Designing a minibinder against YjbR

A loop tryptophan, with its broad indole ring, is the most distinctive residue of this site on the YjbR protein from Actinomycetes. The site also offers two methionines, a tyrosine, a serine and several basic side chains to a 63-residue, three-helix minibinder. All structures and outcomes here come from computation, not from experiment.

Target sequence: MATTPDDVRAVALALPEATERPAWDMACLRVRDKVFASMPPGEGWVAIRLAPGENAELAAERPAVFSVPHHYRNSAMVVVDLSAVERGELAELLTEAWRQRAPARLRAAFDVGEFTAGS

Starting binder: MNVDLDAMTPEQVEEFIRELQERFPGDREELRYLGYAAVEVPDDPEEYRAVLRDVQEVIDRNQ

Predicted structure:
């Protein structure tokens, strides 16, 4: 039930042109070298970049899973508790974070071709 | 300390925050989180500037 940093990597690195390049002491997931998710070691959470305002909405709606700590209060980042989030929801959040950073052509190609497995 | 954070590159800001952690050990944890925010640098200048203001506030209170 609980997700792990490896679950984050497995989902994020499957997205088109996603890479991992660390910064500070964090694992940083990037598309076109722009961070869309980051994980400090040993913390049990992942910070995910969403659409402006969506981070605050999730944190208000489900504070047991999502939070916006003081240092992210002026950003689009949300902290996601890996022990509390469902795997499917984690995958959706990471995909949306990737969309916030990916260029429009890459997003369009992803929507048409890469996301057609199953219904 | 009279530092122009806006004149620094992101890499210079990152190194500077690490120096601040050594100088101000009482604020080490807050500075760690500010380091995270700074390296997650959004393309939005307002988000980045807000991080730099928070770094400046740490400096100011440790005068």
């Amino acid at each position: 039930m609980a997700t792990t940093p490896d679950d984050v990597r497995a989902v994020a690195l499957a997205l088109p042109e996603a890479t991992e390049r660390p910064a500070w002491d964090m694992a940083c997931l990037r598309v076109r070298d722009k961070v869309f998710a980051s994980m400090p070691p040993g913390e049990g959470w992942v910070a995910i970049r969403l659409a402006p305002g969506e981070n605050a909405e999730l944190a208000a709606e489900r504070p047991a899973v999502f939070s916006v700590p003081h240092h992210y209060r002026n950003s689009a980042m949300v902290v996601v508790d890996l022990s509390a989030v469902e795997r499917g929801e984690l995958a959706e959040l990471l995909t949306e974070a990737w969309r916030q950073r990916a260029p429009a052509r890459l997003r369009a190609a992803f929507d048409v071709g890469e996301f057609t497995a199953g219904s | 300390m009279n530092v122009d954070l806006d004149a620094m590159t992101p890499e210079q800001v990152e190194e500077f925050i690490r120096e601040l952690q050594e100088r101000f050990p009482g604020d080490r944890e807050e500075l760690r989180y500010l380091g995270y925010a700074a390296v997650e640098v959004p393309d939005d200048p307002e988000e980045y500037r807000a991080v730099l203001r928070d770094v400046q506030e740490v400096i100011d209170r440790n005068q």

In the starting model, binder helix 1 lays E14, I17 and R18 against that tryptophan, W24. On helix 2, binder Y36 meets target W24, D25, M26 and P40. Binder E40 lies against target M26 and M77 and hydrogen-bonds to target S38 and Y72. Farther along come salt bridges: binder D43 with target K34 and R101, binder E47 with target R49, and binder D54 with target R73. Each step mutates the parent, meaning the best binder so far.

Step 1. With R18L and Y33S, computed binding goes down. Binder L18 still meets target W24, and S33 on helix 2 still reaches target H71, but binder Y36 loses touch with target D25. A serine probably covers less surface than the tyrosine ring, though either mutation could be responsible.

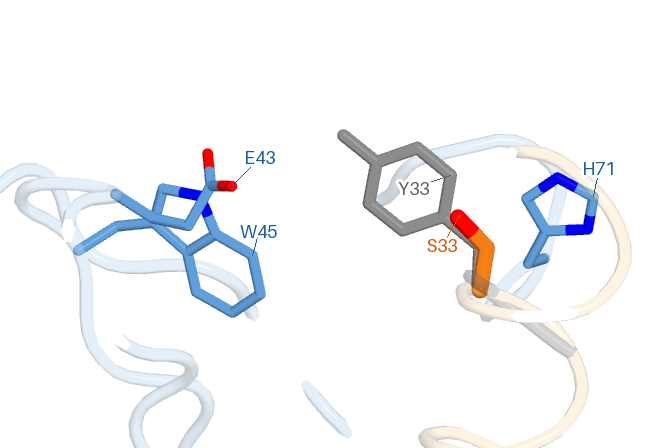
Y33S near target E43, W45 and H71, with the old side chain gray, the new one orange and target residues blue. Here and below, any dashes link polar atoms that lie close in one sampled model; the discussion ignores those that don't recur across predictions.

Step 2. The Q21L, E40F variant is predicted to bind more weakly. On helix 1, L21 makes fuller contact with target W24. Binder F40 lies against target strand residues including V35, S38, A47 and M77, but its ring cannot keep the hydrogen bonds to target S38 and Y72. The added nonpolar contact apparently does not repay that loss.

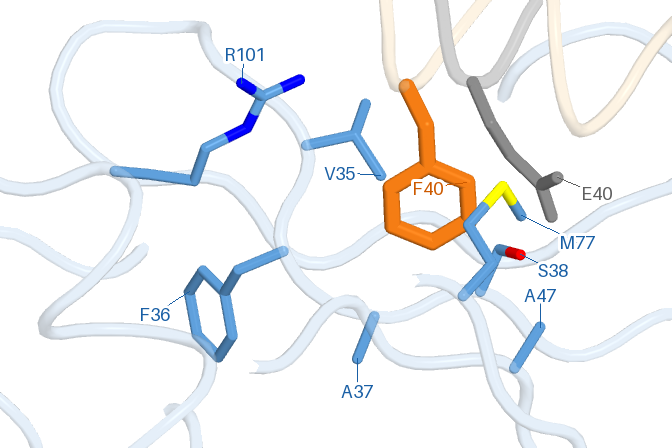
E40F among target V35, F36, A37, S38, A47 and M77.

Step 3. G35W with E47Q lowers computed binding. The new tryptophan on helix 2 reaches target W24, while binder I17 and Y36 lose contact with it, which suggests crowding. On helix 3, neutral Q47 rests against target N74 and S75 but gives up the salt bridge to target R49.

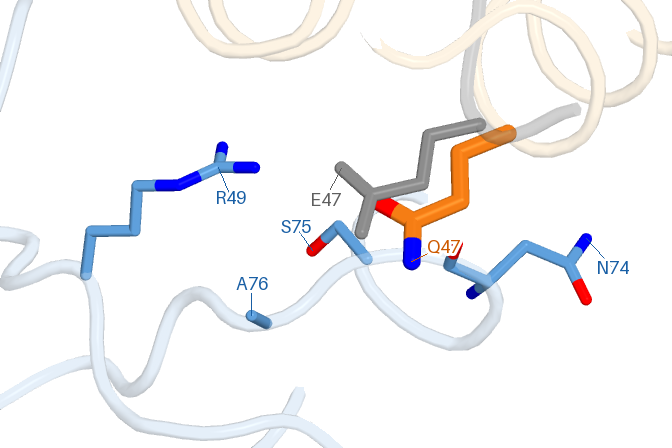
E47Q beside target R49, N74, S75 and A76.

Step 4. I17L, R18V and E40W together give weaker predicted binding. The binder cannot be placed reliably, so its new contacts are unknown. Two of the mutations alter neighbors of target W24, and the third puts a bulky ring where glutamate accepts hydrogen bonds, plausibly a poor exchange.

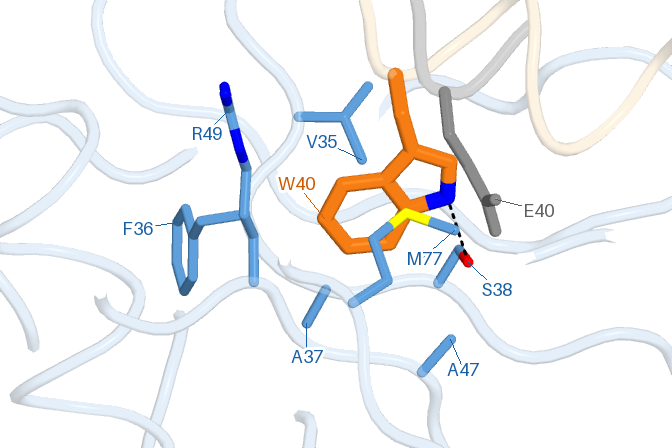
E40W with target V35, S38, A47, R49 and M77.

Step 5. After E40L and V41I, computed binding falls. Binder L40 touches target M26, V35 and M77, while I41, in the loop after helix 2, only grazes target R49 and S75. Leucine suits the methionines but offers nothing to the hydroxyls of target S38 and Y72, a likely cost.

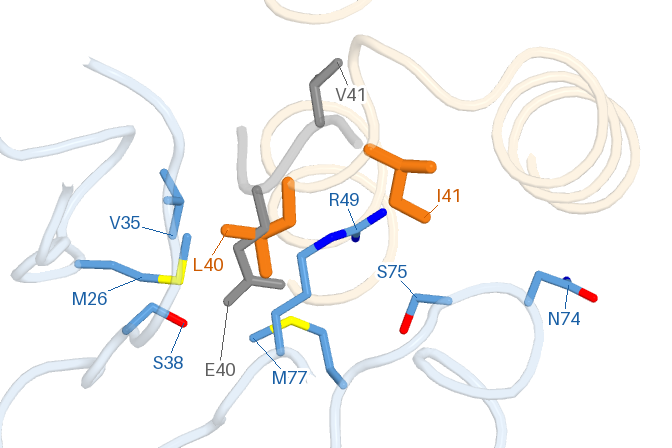
E40L and V41I near target M26, V35, S38, R49, S75 and M77.

Step 6. A binder carrying D43E and E47F is expected to bind more weakly. The longer acid in the binder loop keeps its salt bridge to target R101 but not to target K34. Binder F47 lies against target N74 and S75, with no charge to offer target R49. As in step 3, removing this acid may be the expensive part.

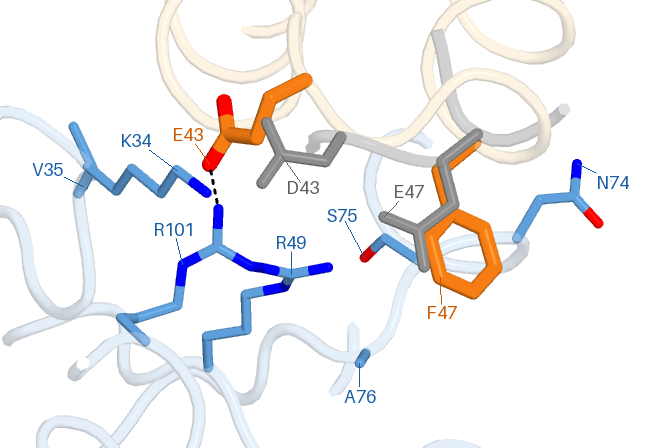
E47F and D43E with target K34, R49, N74, S75 and R101.

Step 7. L31V plus E40I takes computed binding down. Shortening binder L31 ends its marginal contact with target W24. Binder I40 keeps target M26, Y72 and M77 as neighbors but forms neither hydrogen bond, again suggesting that filling this space is not enough.

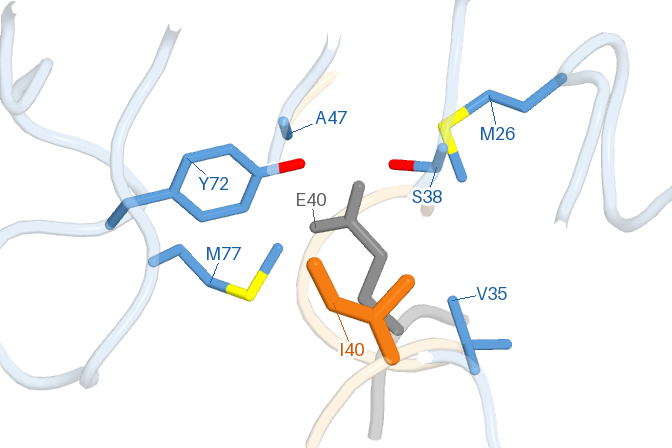
E40I among target M26, S38, Y72 and M77.

Step 8. With D43Q and E47I, the design is predicted to bind more weakly. No dependable model of the complex emerges. The mutations remove the acids that pair with target K34, R101 and R49, so reduced attraction to this basic surface is a reasonable guess.

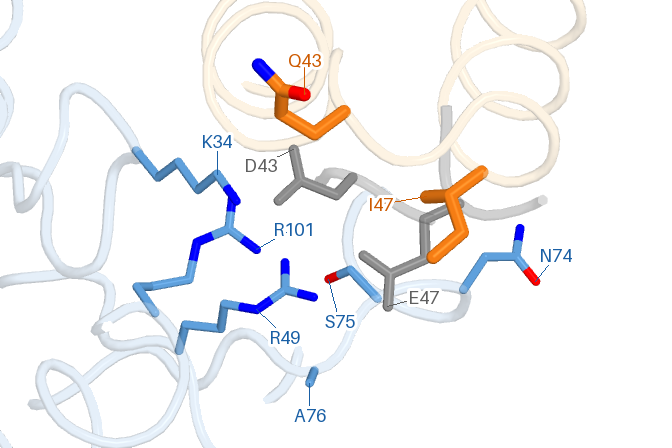
E47I and D43Q near target K34, R49, S75 and R101.

Step 9. R18E and D54E reduce computed binding. Binder E18 only brushes target W24, and binder I17 loses that contact. On helix 3, E54 keeps the negative charge but not the salt bridge to target R73, merely skimming target H71. An ion pair depends on geometry, and one extra methylene may be enough to upset it.

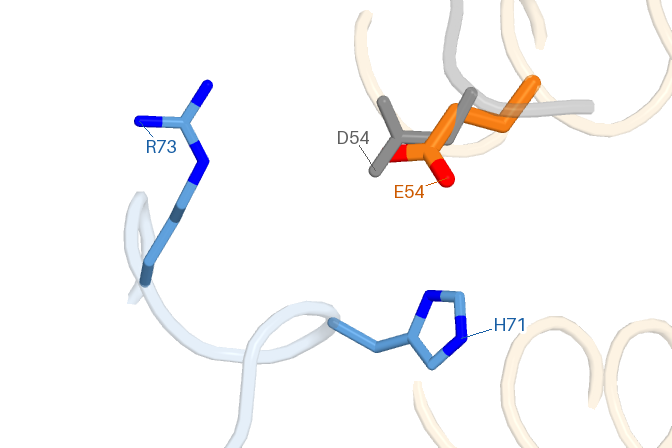
D54E beside target H71 and R73.

Step 10. Computed binding goes down with E14D and E40R. The binder's placement is too uncertain for contacts to be read. Aspartate shortens a side chain facing target W24, while arginine replaces a hydrogen-bond acceptor with a long, positive donor that probably fits this basic site poorly.

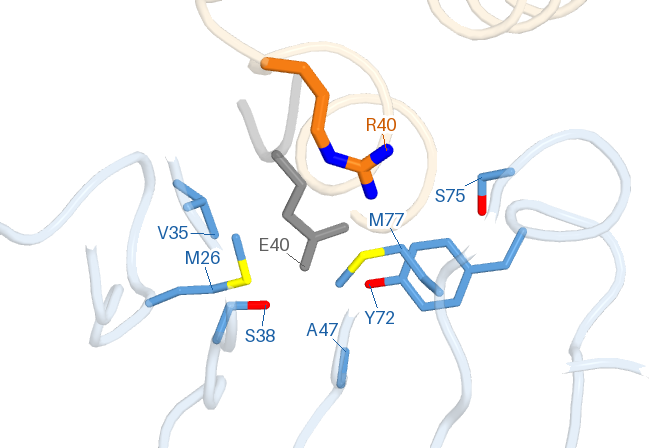
E40R laid onto the parent's pose, near target M26, S38, Y72 and M77.

Step 11. E14G, R18V and Y36L leave computed binding about the same, so the starting design remains the parent. Contact with target W24 thins, although binder V18 still touches it. Binder L36 meets target M26, S38 and P40 but lacks the tyrosine's hydrogen bond to target D25. Gains elsewhere, including a salt bridge from binder D44 to target R101, may offset the losses.

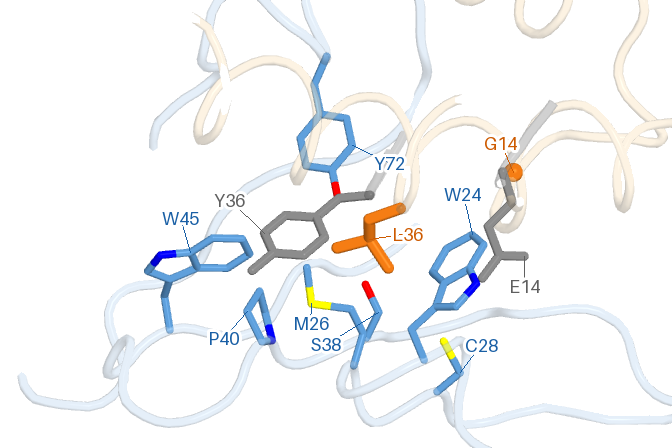
Y36L and E14G with target W24, M26, S38 and P40.

Step 12. The E14Q, D44E variant is predicted to bind more tightly and becomes the parent. Binder Q14 stays against target W24. In the loop, D44 has no lasting partner, whereas E44 forms salt bridges with target R49 and R101. Its extra reach is the likeliest explanation, though the two mutations are not separated. The gain comes despite binder Y36 losing its hydrogen bond to target D25.

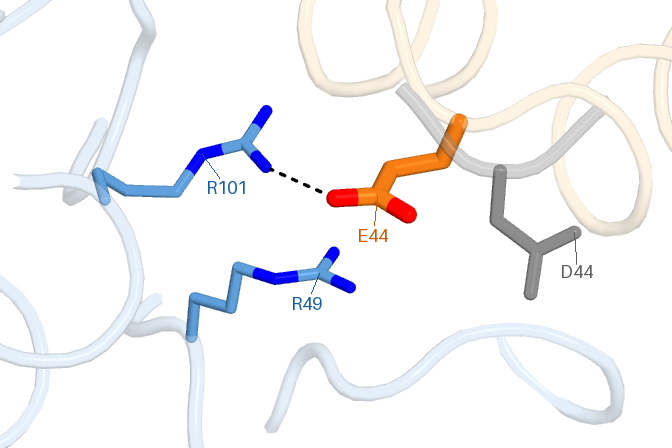
D44E with target R49 and R101.

Step 13. E40K and D54P weaken predicted binding relative to the new parent. The binder adopts a different pose, in which K40 pairs with target E43 and leaves target S38 and Y72 behind. Binder P54 loses the salt bridge to target R73, and proline, lacking a backbone NH, may also disturb helix 3.

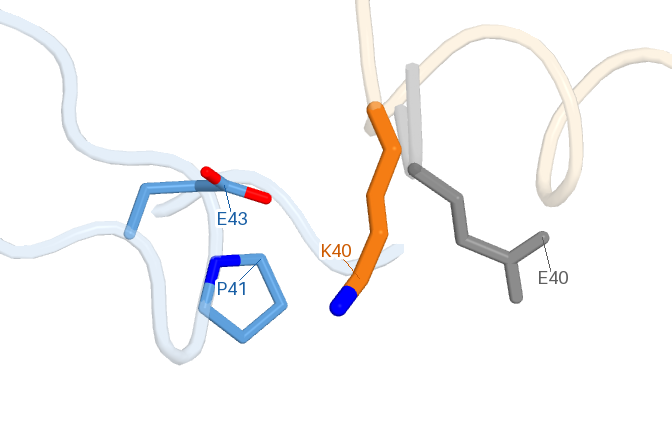
E40K near target P41 and E43, with the old binder laid onto the new pose.

Step 14. With G35L and E44Y, computed binding goes up, and both mutations are carried forward. Binder L35 rests against target W24, which glycine hardly reaches. Binder E15 now touches that ring too and Q14 hydrogen-bonds to it, though I17 loses contact. Binder Y44 gives up the salt bridges but lies along target R49 and R101, hydrogen-bonding to the latter. Leucine may fit where the tryptophan of step 3 is too large, and aromatic rings often sit well against arginine, so either change could help.

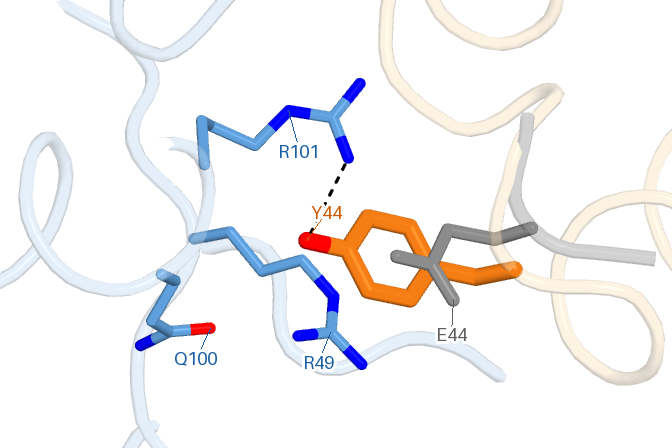
E44Y beside target R49, Q100 and R101.

Step 15. Q14L with L35I sends computed binding sharply down. Both new side chains still touch target W24, but the hydrogen bond from position 14 is gone, and binder V41 loses target M77. Isoleucine's branching near the backbone also suits a helix less well than leucine's shape. These modest differences do not fully explain so large a drop.

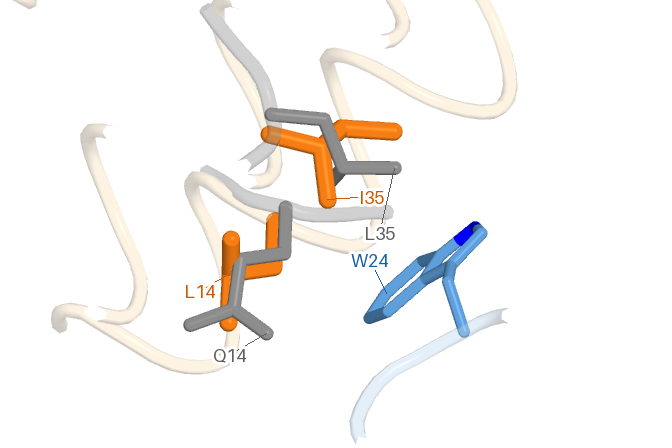
Q14L and L35I around target W24.

Step 16. Given Q14M and V39K, the binder is predicted to bind far more weakly. The modelled complex is unreliable, so only the parent offers clues. Methionine cannot reproduce glutamine's hydrogen bond to target W24, and lysine brings a charge to the spot where binder V39, on helix 2, meets nonpolar target A23 and M26.

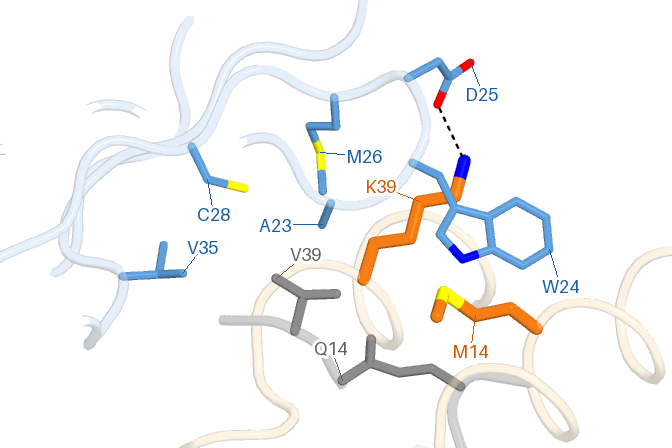
V39K and Q14M near target A23, W24, D25 and M26.

Step 17. V41M, Y44E and V51L raise computed binding, making this variant the parent. Where binder V41 touches target M77, the longer, flexible M41 reaches target Y72 and S75. Binder E44 pairs with target R101, and binder E40 adds a backbone hydrogen bond to target R49. Binder D43 loses both salt bridges while staying against target K34, and L51 on helix 3 has no consistent target contact. The loop may be better seated overall, but no single mutation can take the credit.

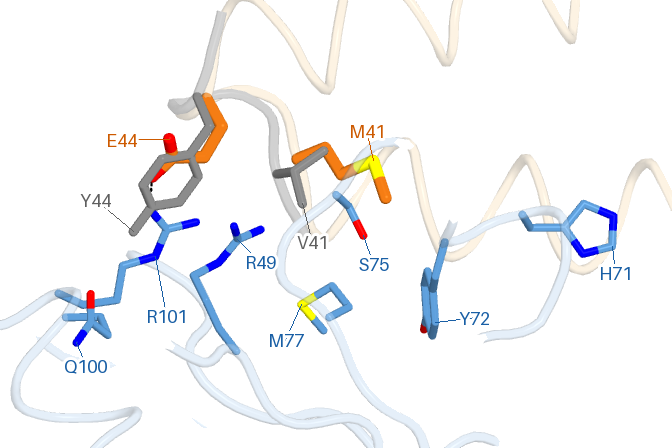
Y44E and V41M with target R49, Y72, S75, M77 and R101.

Step 18. Under E40N and E44V, computed binding drops steeply. No trustworthy pose is found. Asparagine is polar but shorter than glutamate and uncharged, so it may fail to span target S38 and Y72. Valine can offer target R101 neither glutamate's charge nor tyrosine's hydrogen bond.

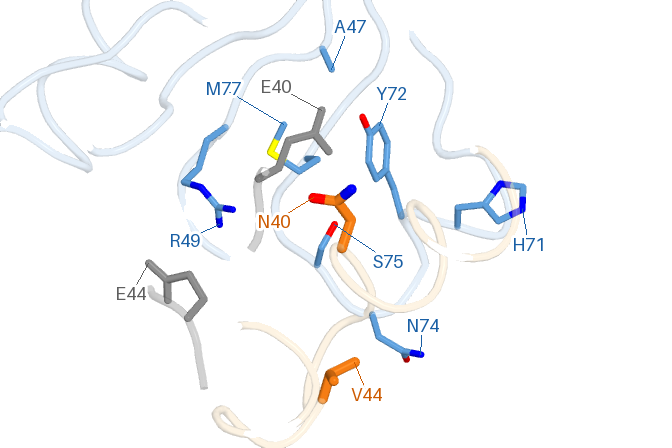
E40N and E44V laid onto the parent's pose, near target R49, Y72, S75 and M77.

Step 19. The combination of E15W, V39L and D43V is expected to bind much more weakly. Its position on the target is unresolved, and so is the cause. Larger side chains at binder positions 15 and 39 could crowd the target loop carrying A23, W24 and M26, while D43V removes an acid beside target K34.

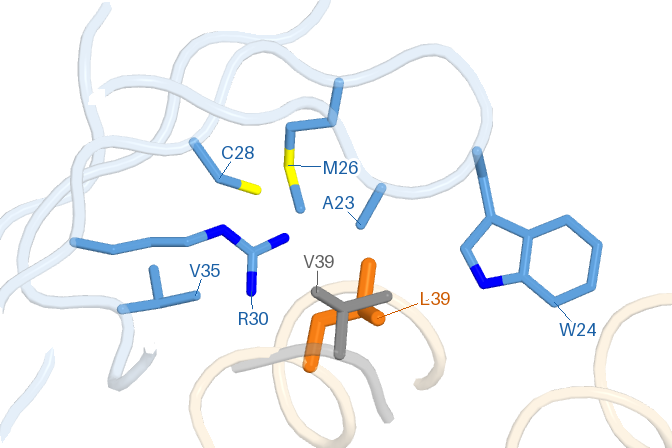
V39L among target A23, W24, M26, C28, R30 and V35.

The best design is the one from step 17, which is predicted to bind far more tightly than the start and has a confidently modelled interface. It carries E14Q, G35L, V41M, D44E and V51L.

Final binder: MNVDLDAMTPEQVQEFIRELQERFPGDREELRYLLYAAVEMPDEPEEYRALLRDVQEVIDRNQ

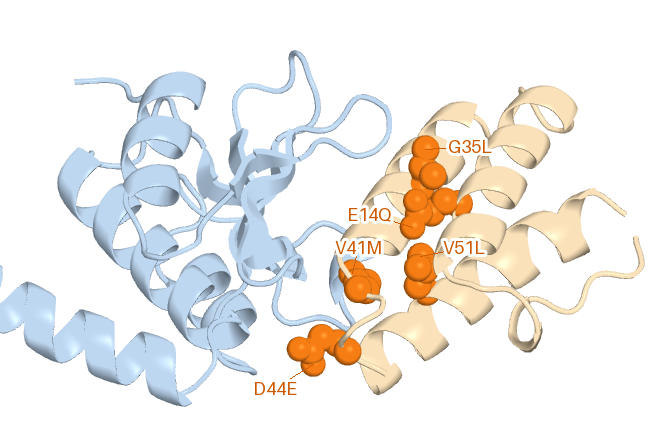
The final complex, with the target pale blue, the binder pale orange and side chains that differ from the start as orange spheres.

What does this target want? Every step changes several residues, so the lessons for individual positions are inferences. The predictions most consistently favor glutamate at binder position 40, lying against target M26 and M77 while hydrogen-bonding to target S38 and Y72. Variants with aromatic, aliphatic, basic or shorter amide replacements all show lower computed binding.

Around target W24, the predictions favor close contact that includes a polar partner: glutamine at binder position 14 and leucine at 35, alongside the original E15 and R18, with a small valine at 39 against target A23 and M26. In the binder loop, they favor methionine at 41 and a side chain at 44 that can reach and bond to target R101, either glutamate or tyrosine. On helix 3, they favor keeping E47 and D54 opposite target R49 and R73. The changes they discourage are replacing these paired helix 3 acids, adding bulk or charge at 39, and trading the hydrogen bonds at 14 and 40 for nonpolar contact alone.